Client: The target is a DUF469 domain-containing protein from Gammaproteobacteria.

Target sequence: MKDNAKRNRRIRKKLRVDEFKELGFEVSWHFPQGTDDAKIDSVIDGLINDVIEVNGLGFAGGGDLEWEGIVCTQKIGQCTDEQRSAVKAYLEGHSLENVEVTELFDLWWG

Starting antibody Fv, with heavy (HC) and light (LC) chains each numbered sequentially: VH: QVQLQESGPGLVAPSQSLSITCTVSGFSHTIHFDNWVRQPPGKGLEWLGMIASKGTKNYNSALKSRLSISKDNSKSQVFLKMNSLHTDDTARYYCARDSGIAILYWGQGTTVTVSS VL: DIVLTQSPASLSASVGETVTITCRASGNIYNYLAWYQQKQGKSPQLLVYYRDNLIDGVPSRFSGSGSGTQYSLKINSLQPDDFGSYYCQHTLYKGTFGGGTKLEIK

Predicted starting complex, target first:
Amino acid sequence: MKDNAKRNRRIRKKLRVDEFKELGFEVSWHFPQGTDDAKIDSVIDGLINDVIEVNGLGFAGGGDLEWEGIVCTQKIGQCTDEQRSAVKAYLEGHSLENVEVTELFDLWWG
Amino acid sequence: QVQLQESGPGLVAPSQSLSITCTVSGFSHTIHFDNWVRQPPGKGLEWLGMIASKGTKNYNSALKSRLSISKDNSKSQVFLKMNSLHTDDTARYYCARDSGIAILYWGQGTTVTVSS
Amino acid sequence: DIVLTQSPASLSASVGETVTITCRASGNIYNYLAWYQQKQGKSPQLLVYYRDNLIDGVPSRFSGSGSGTQYSLKINSLQPDDFGSYYCQHTLYKGTFGGGTKLEIK
Repeated sequence: MKDNAKRNRRIRKKLRVDEFKELGFEVSWHFPQGTDDAKIDSVIDGLINDVIEVNGLGFAGGGDLEWEGIVCTQKIGQCTDEQRSAVKAYLEGHSLENVEVTELFDLWWG
Repeated sequence: QVQLQESGPGLVAPSQSLSITCTVSGFSHTIHFDNWVRQPPGKGLEWLGMIASKGTKNYNSALKSRLSISKDNSKSQVFLKMNSLHTDDTARYYCARDSGIAILYWGQGTTVTVSS
Repeated sequence: DIVLTQSPASLSASVGETVTITCRASGNIYNYLAWYQQKQGKSPQLLVYYRDNLIDGVPSRFSGSGSGTQYSLKINSLQPDDFGSYYCQHTLYKGTFGGGTKLEIK
């Protein structure tokens, strides 16, 4: 039940538990077949500049036509549902297929 | 404790294919990106590609035509295949796992020598 | 693919000195840059991610900085354990590495 309250702060930070829990979410989508690199780059750059960076978030991911990535905070922290919704709205506002945005989860411990 | 271990062929002839297996243990996260990185003797690190949790792949553009990365999540294994080997593919090959922003966990690497 | 140009390629320095290693990208990488240390015969070890976040256990005399296309790793008051090779990596999309910097004791 509550033995986490007895952990040393340095140990809690090292283990990424309690107040150092990092919350993020996964995103995935497909570009339609035939989408060229310029269009892909434009959509990705917009995601980074207009949503991720504006919200103090970071993005790790990649793909060609099929994309998968993780959104997290730039510092130790927790993404919010508002931020998750902003990313989802951006992706759904483009001509993308199979857009999936997960619920928030613990990036270290699941 | 997270451990990654590469298992590869050691010596391979030119024009043949390379296959390396990475086995991951001790990792509890469901979301991850598994990378392959190589390092020729005395030279720098070269990123080869990655495979994400759901199987999405991305490859070094210069090598893409010769590379195939795959995985078996049920066995916690990641596979690298490289076709049409040349002697300058001689290198130490690493698997490495990223669970967010950068590569935190590296295997010890396995050396592959491409020679007649 | 983004190209990372790392400089200098090699550097000799004495214990106690402060050194700076630079990494220049062929395009804006939005602070998605990591730094790794590699000791001879060992696997790389992550030092810094997202420009300036130190990994736990990395001494505070290491610091990352930069923006846009220009990034740096600074090591204050070099210690014997700091000698080895350093690599920058662009971590967004594809994991391109810089060419490396070998830091040797003078």

Consultant: Every structure and outcome here is a computational prediction, not a laboratory measurement.

Client: In the first trial, what does HC Gly100Arg in CDR-H3 do to affinity?

Consultant: It raises predicted affinity. Glycine only grazes target Ala60, whereas arginine forms a salt bridge with Glu22, lies against Cys72 and hydrogen-bonds to the Thr73 backbone. Its reach and charge probably both help. This becomes the best design so far, the base for further mutations.

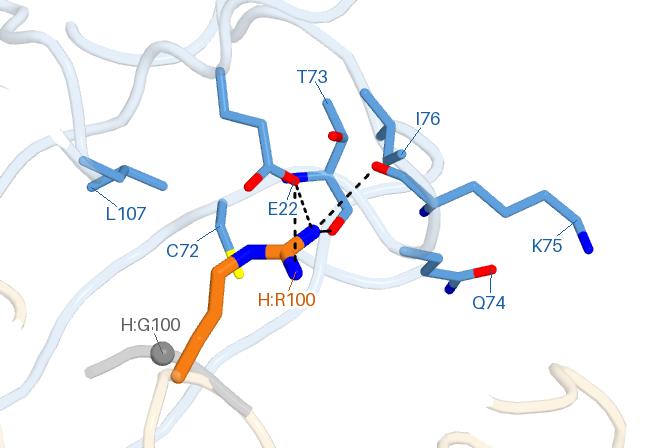
HC Gly100Arg near target Glu22, Cys72 and Thr73, with the old side chain gray, the new one orange and target residues blue. Dashes in these pictures mark polar contacts in a single prediction; the discussion ignores those that don't recur across predictions.

Client: Do HC Ile101Leu, LC Tyr32Glu and LC Tyr50Arg improve recognition?

Consultant: No, predicted recognition worsens. Leucine gains contact with target Phe59, Ala60 and Cys72, and arginine pairs with Glu53. But both tyrosine rings leave target Gly58, and LC position 32 loses its Glu53 hydrogen bond and Phe59 packing. Losing that aromatic cover may outweigh the gains.

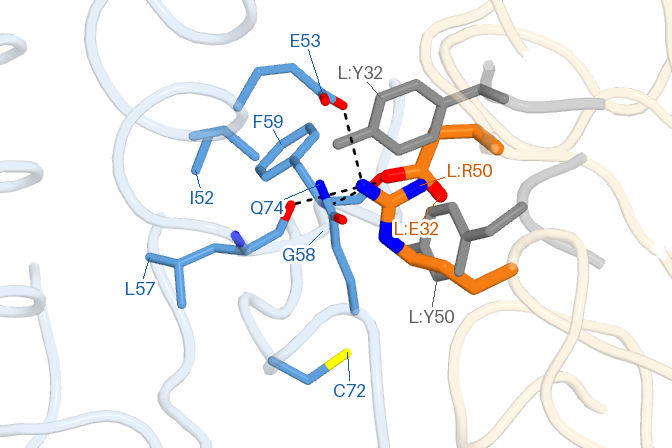
LC Tyr32Glu and Tyr50Arg near target Glu53, Gly58, Phe59 and Gln74.

Client: Do LC Tyr49Leu and Asp56Asn strengthen or weaken the complex?

Consultant: Neither, as modelled. Framework Tyr49 only brushes target Gln74, and leucine makes no lasting contact. In CDR-L2, neither Asp56 nor asparagine engages the target steadily, so little seems at stake.

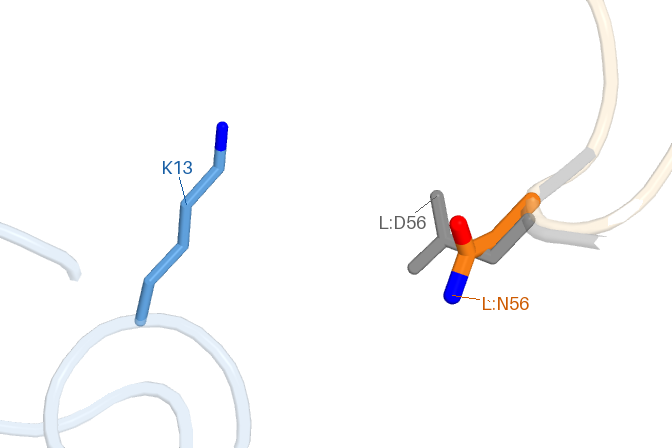
LC Asp56Asn near target Lys13.

Client: What does LC Asp56Arg do to affinity?

Consultant: It lowers predicted affinity. Unlike aspartate, arginine reaches target Lys14, but it also brings positive charge close to Arg16. Repulsion from this basic stretch is the likely cause.

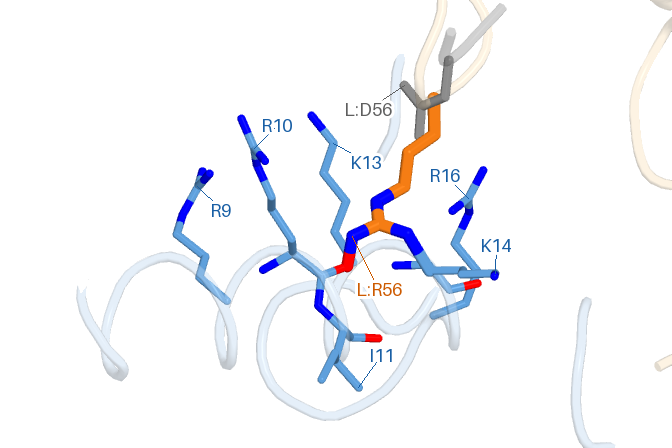
LC Asp56Arg near target Lys13, Lys14 and Arg16.

Client: Do HC Ile31Phe and LC Asp56Ser improve recognition?

Consultant: No, predicted recognition is unaffected. In CDR-H1, phenylalanine keeps isoleucine's contacts with target Glu26 and Ile70 and trades Phe105 for Glu68 and Gly69, apparently an even exchange. Serine, like aspartate, finds no steady partner.

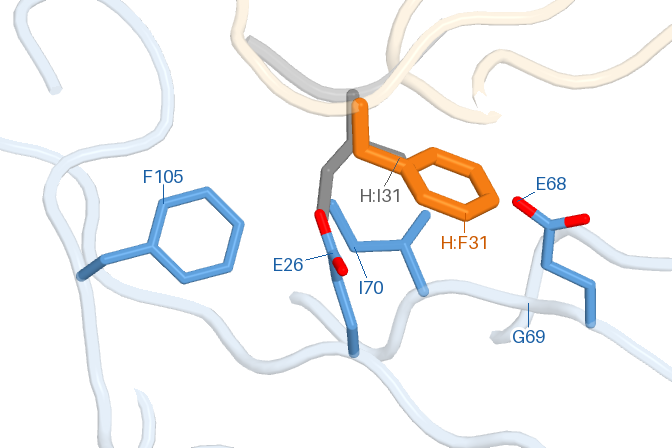
HC Ile31Phe near target Glu26, Ile70 and Phe105.

Client: Do HC Lys54His, Asn58His and Arg100Ser strengthen or weaken the complex?

Consultant: Neither, in the prediction. Serine gives up arginine's contacts with target Glu22, Cys72 and Thr73. In CDR-H2, His54 replaces a salt bridge to target Glu26 with a hydrogen bond, while His58 adds hydrogen bonds to Asp64 and the Gly63 backbone. Gains and losses may cancel.

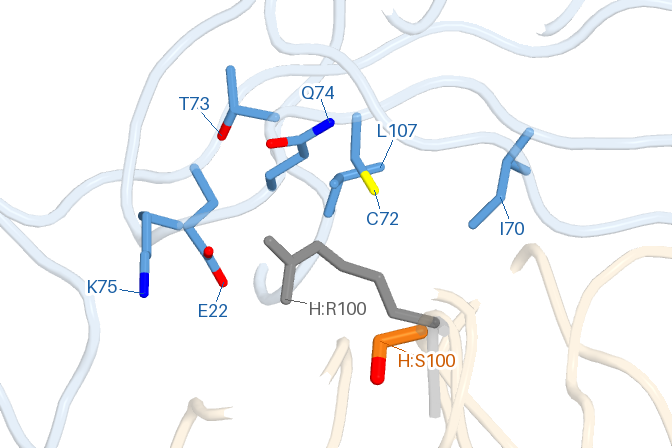
HC Arg100Ser near target Glu22, Cys72 and Thr73.

Client: What do HC Thr56Arg and LC Tyr49Leu do to affinity?

Consultant: They lower predicted affinity. Arginine gains a salt bridge to target Glu66 but loses threonine's Glu68 hydrogen bond and Trp67 contact, and neighboring CDR-H2 packing loosens. LC position 49 still only skims target Gln74, and leucine was tolerated there earlier, so arginine is the likelier cause.

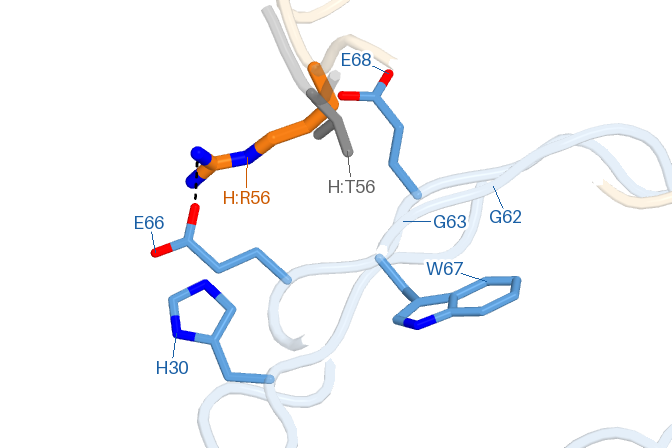
HC Thr56Arg near target Glu66, Trp67 and Glu68.

Client: Do LC Tyr50Asp and Leu92Ala improve recognition?

Consultant: No, modelled recognition worsens. Tyr50 rests against target Gly58 and Gln74 and hydrogen-bonds to the Phe59 backbone; aspartate keeps none of this. In CDR-L3, alanine appears too short to replace leucine against target Ile48 and Phe59. Either loss could matter.

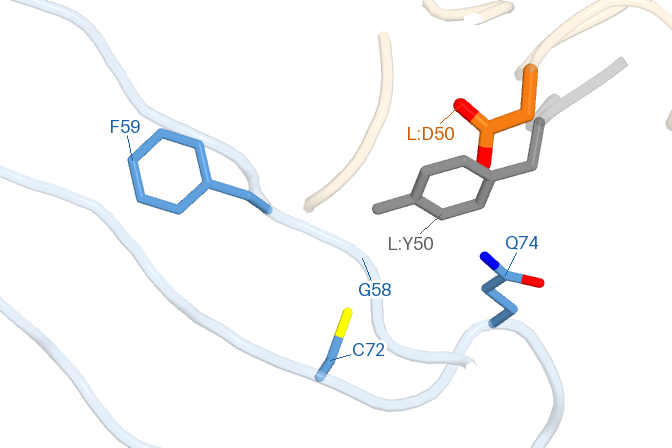
LC Tyr50Asp near target Gly58, Phe59 and Gln74.

Client: Do HC Thr30Ile, HC Ile101Val and LC Tyr30His strengthen or weaken the complex?

Consultant: Neither, as computed. Isoleucine settles against target Phe105, with a backbone hydrogen bond to Leu107, and valine meets Phe59, where their predecessors hardly touched the target. Histidine keeps tyrosine's contact with target Ile48 and hydrogen-bonds to Asp45 and Asn49. The contacts don't explain why these additions bring no gain.

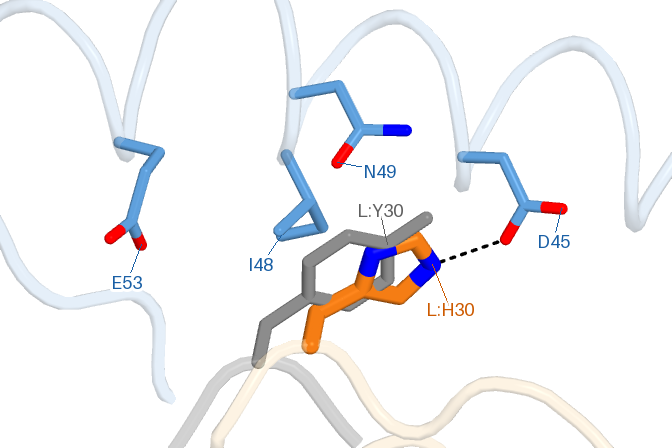
LC Tyr30His near target Asp45, Ile48 and Asn49.

Client: What do LC Tyr50Arg and Leu92Gly do to affinity?

Consultant: They lower predicted affinity. Arginine retains target Gln74 but loses Gly58 and the Phe59 backbone bond, while glycine abandons Ile48 and Phe59. Again, the pattern suggests this patch favors rings and nonpolar bulk, though neither mutation is isolated.

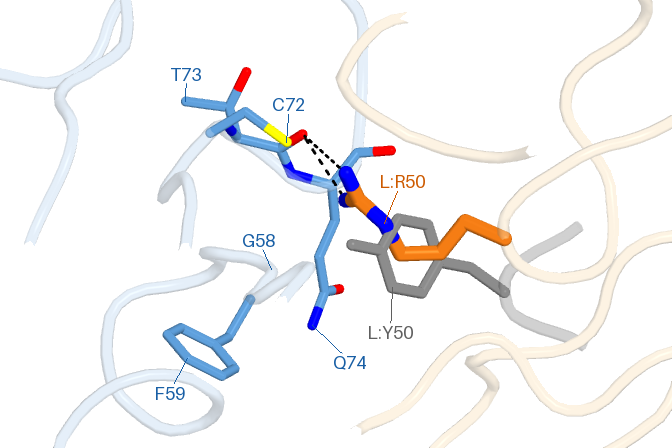
LC Tyr50Arg near target Gly58, Phe59 and Gln74.

Client: Does HC Lys54Arg improve recognition?

Consultant: No, predicted recognition is unchanged. Arginine keeps the target Glu26 salt bridge and adds one to Glu100, but loses the backbone hydrogen bond to Glu68. Either basic residue seems to suit this acidic patch.

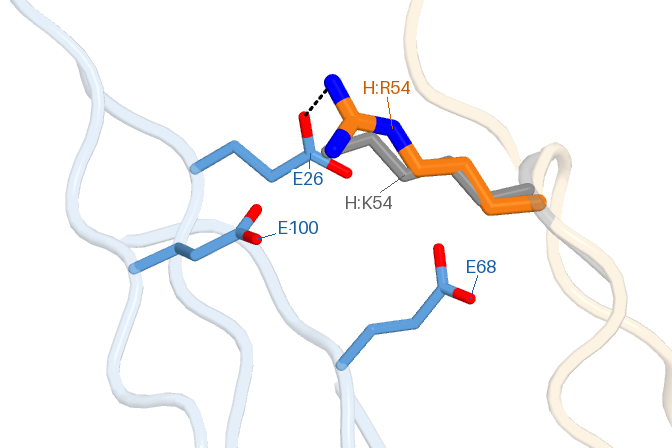
HC Lys54Arg near target Glu26, Glu68 and Glu100.

Client: Does LC Asp56Ser alone strengthen or weaken the complex?

Consultant: Neither, as modelled. Neither residue holds a steady contact. With serine and asparagine both tolerated, arginine's penalty looks like the cost of adding positive charge rather than of removing negative charge.

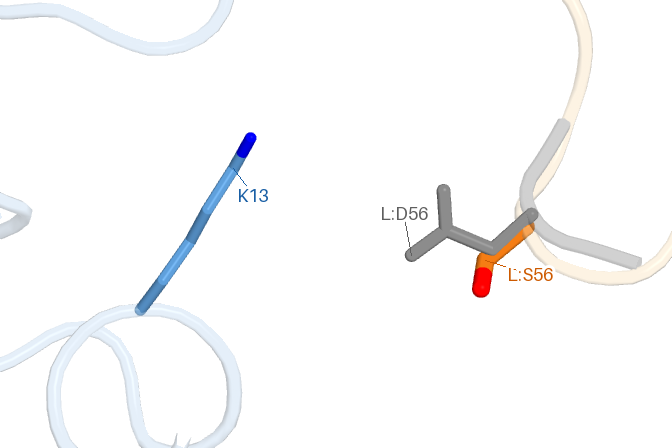
LC Asp56Ser near target Lys13.

Client: What does LC Asn53Glu do to affinity?

Consultant: Nothing meaningful; predicted affinity holds steady. Asparagine's hydrogen bond to target Lys75 disappears, and glutamate forms no stable salt bridge despite its complementary charge. That bond appears dispensable.

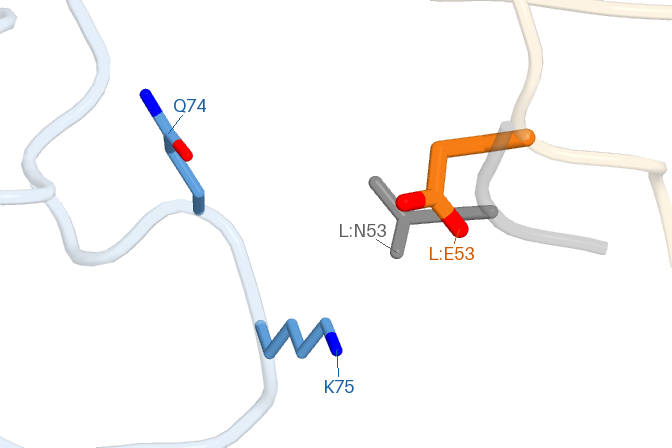
LC Asn53Glu near target Gln74 and Lys75.

Client: Do HC Ala52Leu and Ser99Glu improve recognition?

Consultant: Yes, predicted recognition improves greatly. In CDR-H2, leucine keeps alanine's contact with target Glu68 and extends to Gly61, plausibly filling space over the glycine-rich strand. HC Ser53 gains a backbone hydrogen bond to target Glu68. Position 99 has no steady contact before or after, but could act indirectly, so the pair shares the credit. This is now the best design so far.

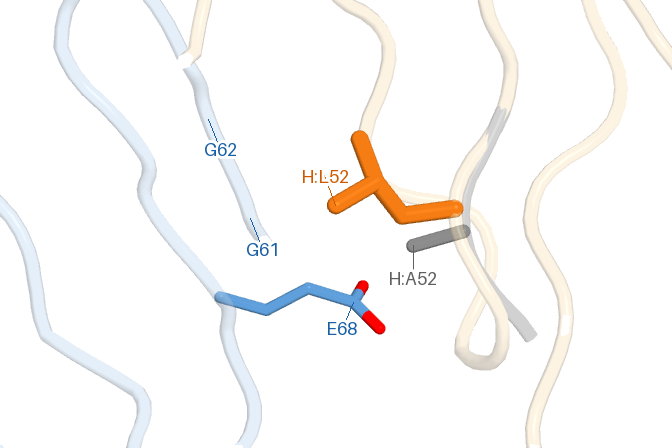
HC Ala52Leu near target Gly61, Gly62 and Glu68.

Client: Do HC Ile31Val, Asn58Ser and Asp98Gln strengthen or weaken the complex?

Consultant: They strengthen the modelled complex, and all are carried forward. Valine keeps isoleucine's contacts with target Glu26, Ile70 and Phe105. Serine loses Gly62 and Gly63, and glutamine just grazes Ala60, where aspartate had no partner. These contacts explain little, but HC Phe27 now meets target Trp108 and Trp109, and HC His29 meets Leu107, suggesting CDR-H1 sits better.

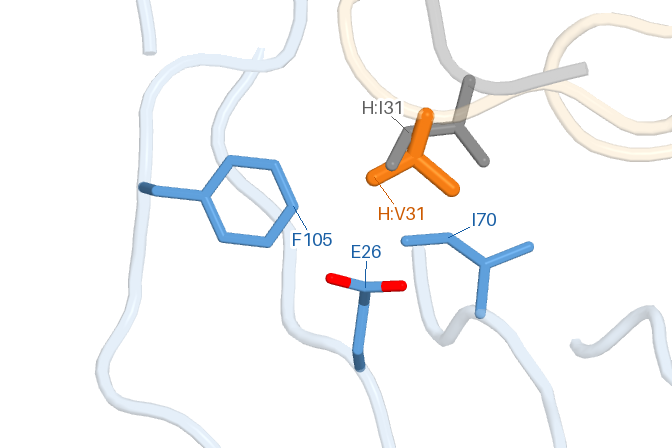
HC Ile31Val near target Glu26, Ile70 and Phe105.

Client: What does LC Tyr93Val do to affinity?

Consultant: Nothing meaningful, in the prediction. Valine loses tyrosine's contact with target Ile44 but stays against Trp67, so the CDR-L3 ring seems optional.

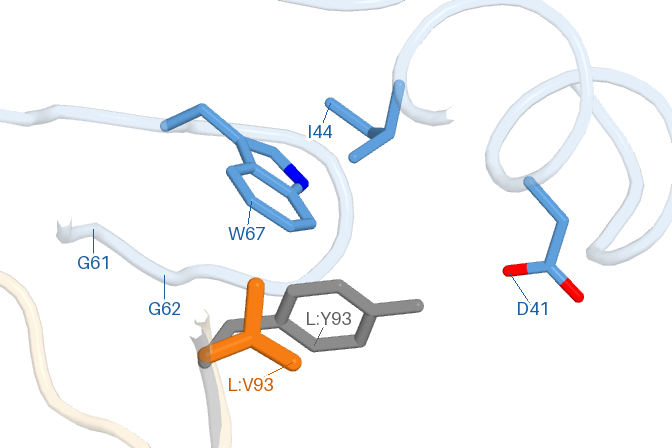
LC Tyr93Val near target Ile44 and Trp67.

Client: Do HC Phe33Tyr and LC Tyr93Gln improve recognition?

Consultant: No, predicted recognition is unaffected. The added hydroxyl lets HC Tyr33 hydrogen-bond to the target Ala60 and Ile70 backbones, perhaps offsetting lost packing against Gly61 and Gly69. Glutamine, like valine, keeps target Trp67 and drops Ile44.

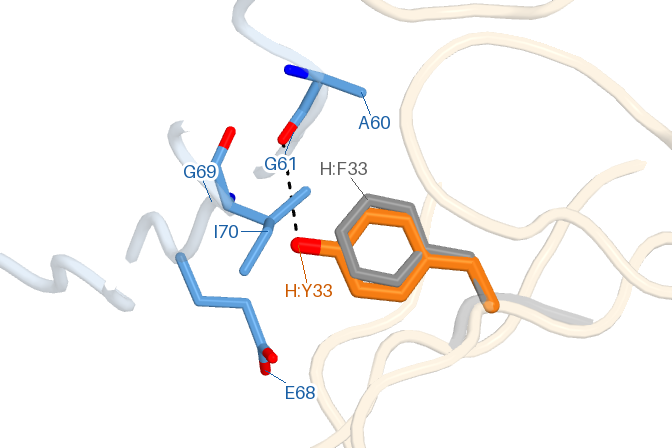
HC Phe33Tyr near target Ala60, Gly61, Gly69 and Ile70.

Client: Which design is best overall?

Consultant: The one carrying HC Ile31Val, Ala52Leu, Asn58Ser, Asp98Gln, Ser99Glu and Gly100Arg, with LC unchanged. It is predicted to bind far better than the start, with a confidently modelled interface.

Its sequence: VH: QVQLQESGPGLVAPSQSLSITCTVSGFSHTVHFDNWVRQPPGKGLEWLGMILSKGTKSYNSALKSRLSISKDNSKSQVFLKMNSLHTDDTARYYCARQERIAILYWGQGTTVTVSS VL: DIVLTQSPASLSASVGETVTITCRASGNIYNYLAWYQQKQGKSPQLLVYYRDNLIDGVPSRFSGSGSGTQYSLKINSLQPDDFGSYYCQHTLYKGTFGGGTKLEIK

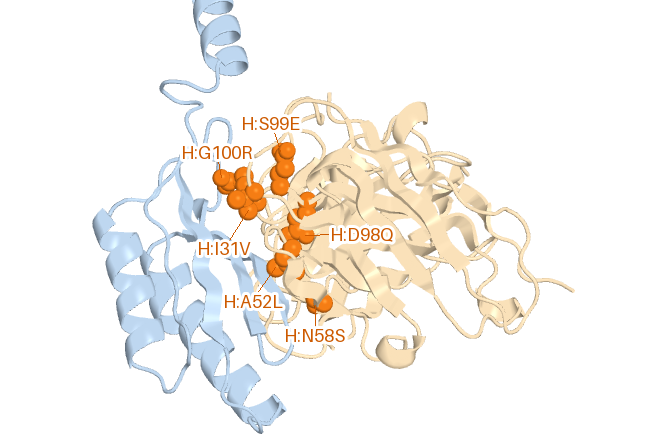
The final complex, with the target pale blue, the binder pale orange and side chains that differ from the start as orange spheres.

Client: What does this target want from a binder?

Consultant: The predictions favor aromatic and nonpolar cover over its strands. LC Tyr32, Tyr50 and Leu92 cover the patch around target Ile48, Glu53, Gly58 and Phe59. HC Phe33 and Leu52 lie over target Gly61, while HC Phe27, His29 and Val31 engage the C-terminal stretch from Phe105 to Trp109.

They also favor well-placed polar groups: HC Arg100 reaching target Glu22 and the Thr73 backbone, and compact HC Thr56 hydrogen-bonding to target Glu68. HC positions 31 and 54 and LC positions 53 and 93 appear more forgiving.

They disfavor arginine at LC position 56, beside the target's basic stretch, and probably at HC position 56. Replacing LC Tyr32 or Tyr50 with charged residues, or shrinking LC Leu92, also looks best avoided, although those changes appear only in combinations.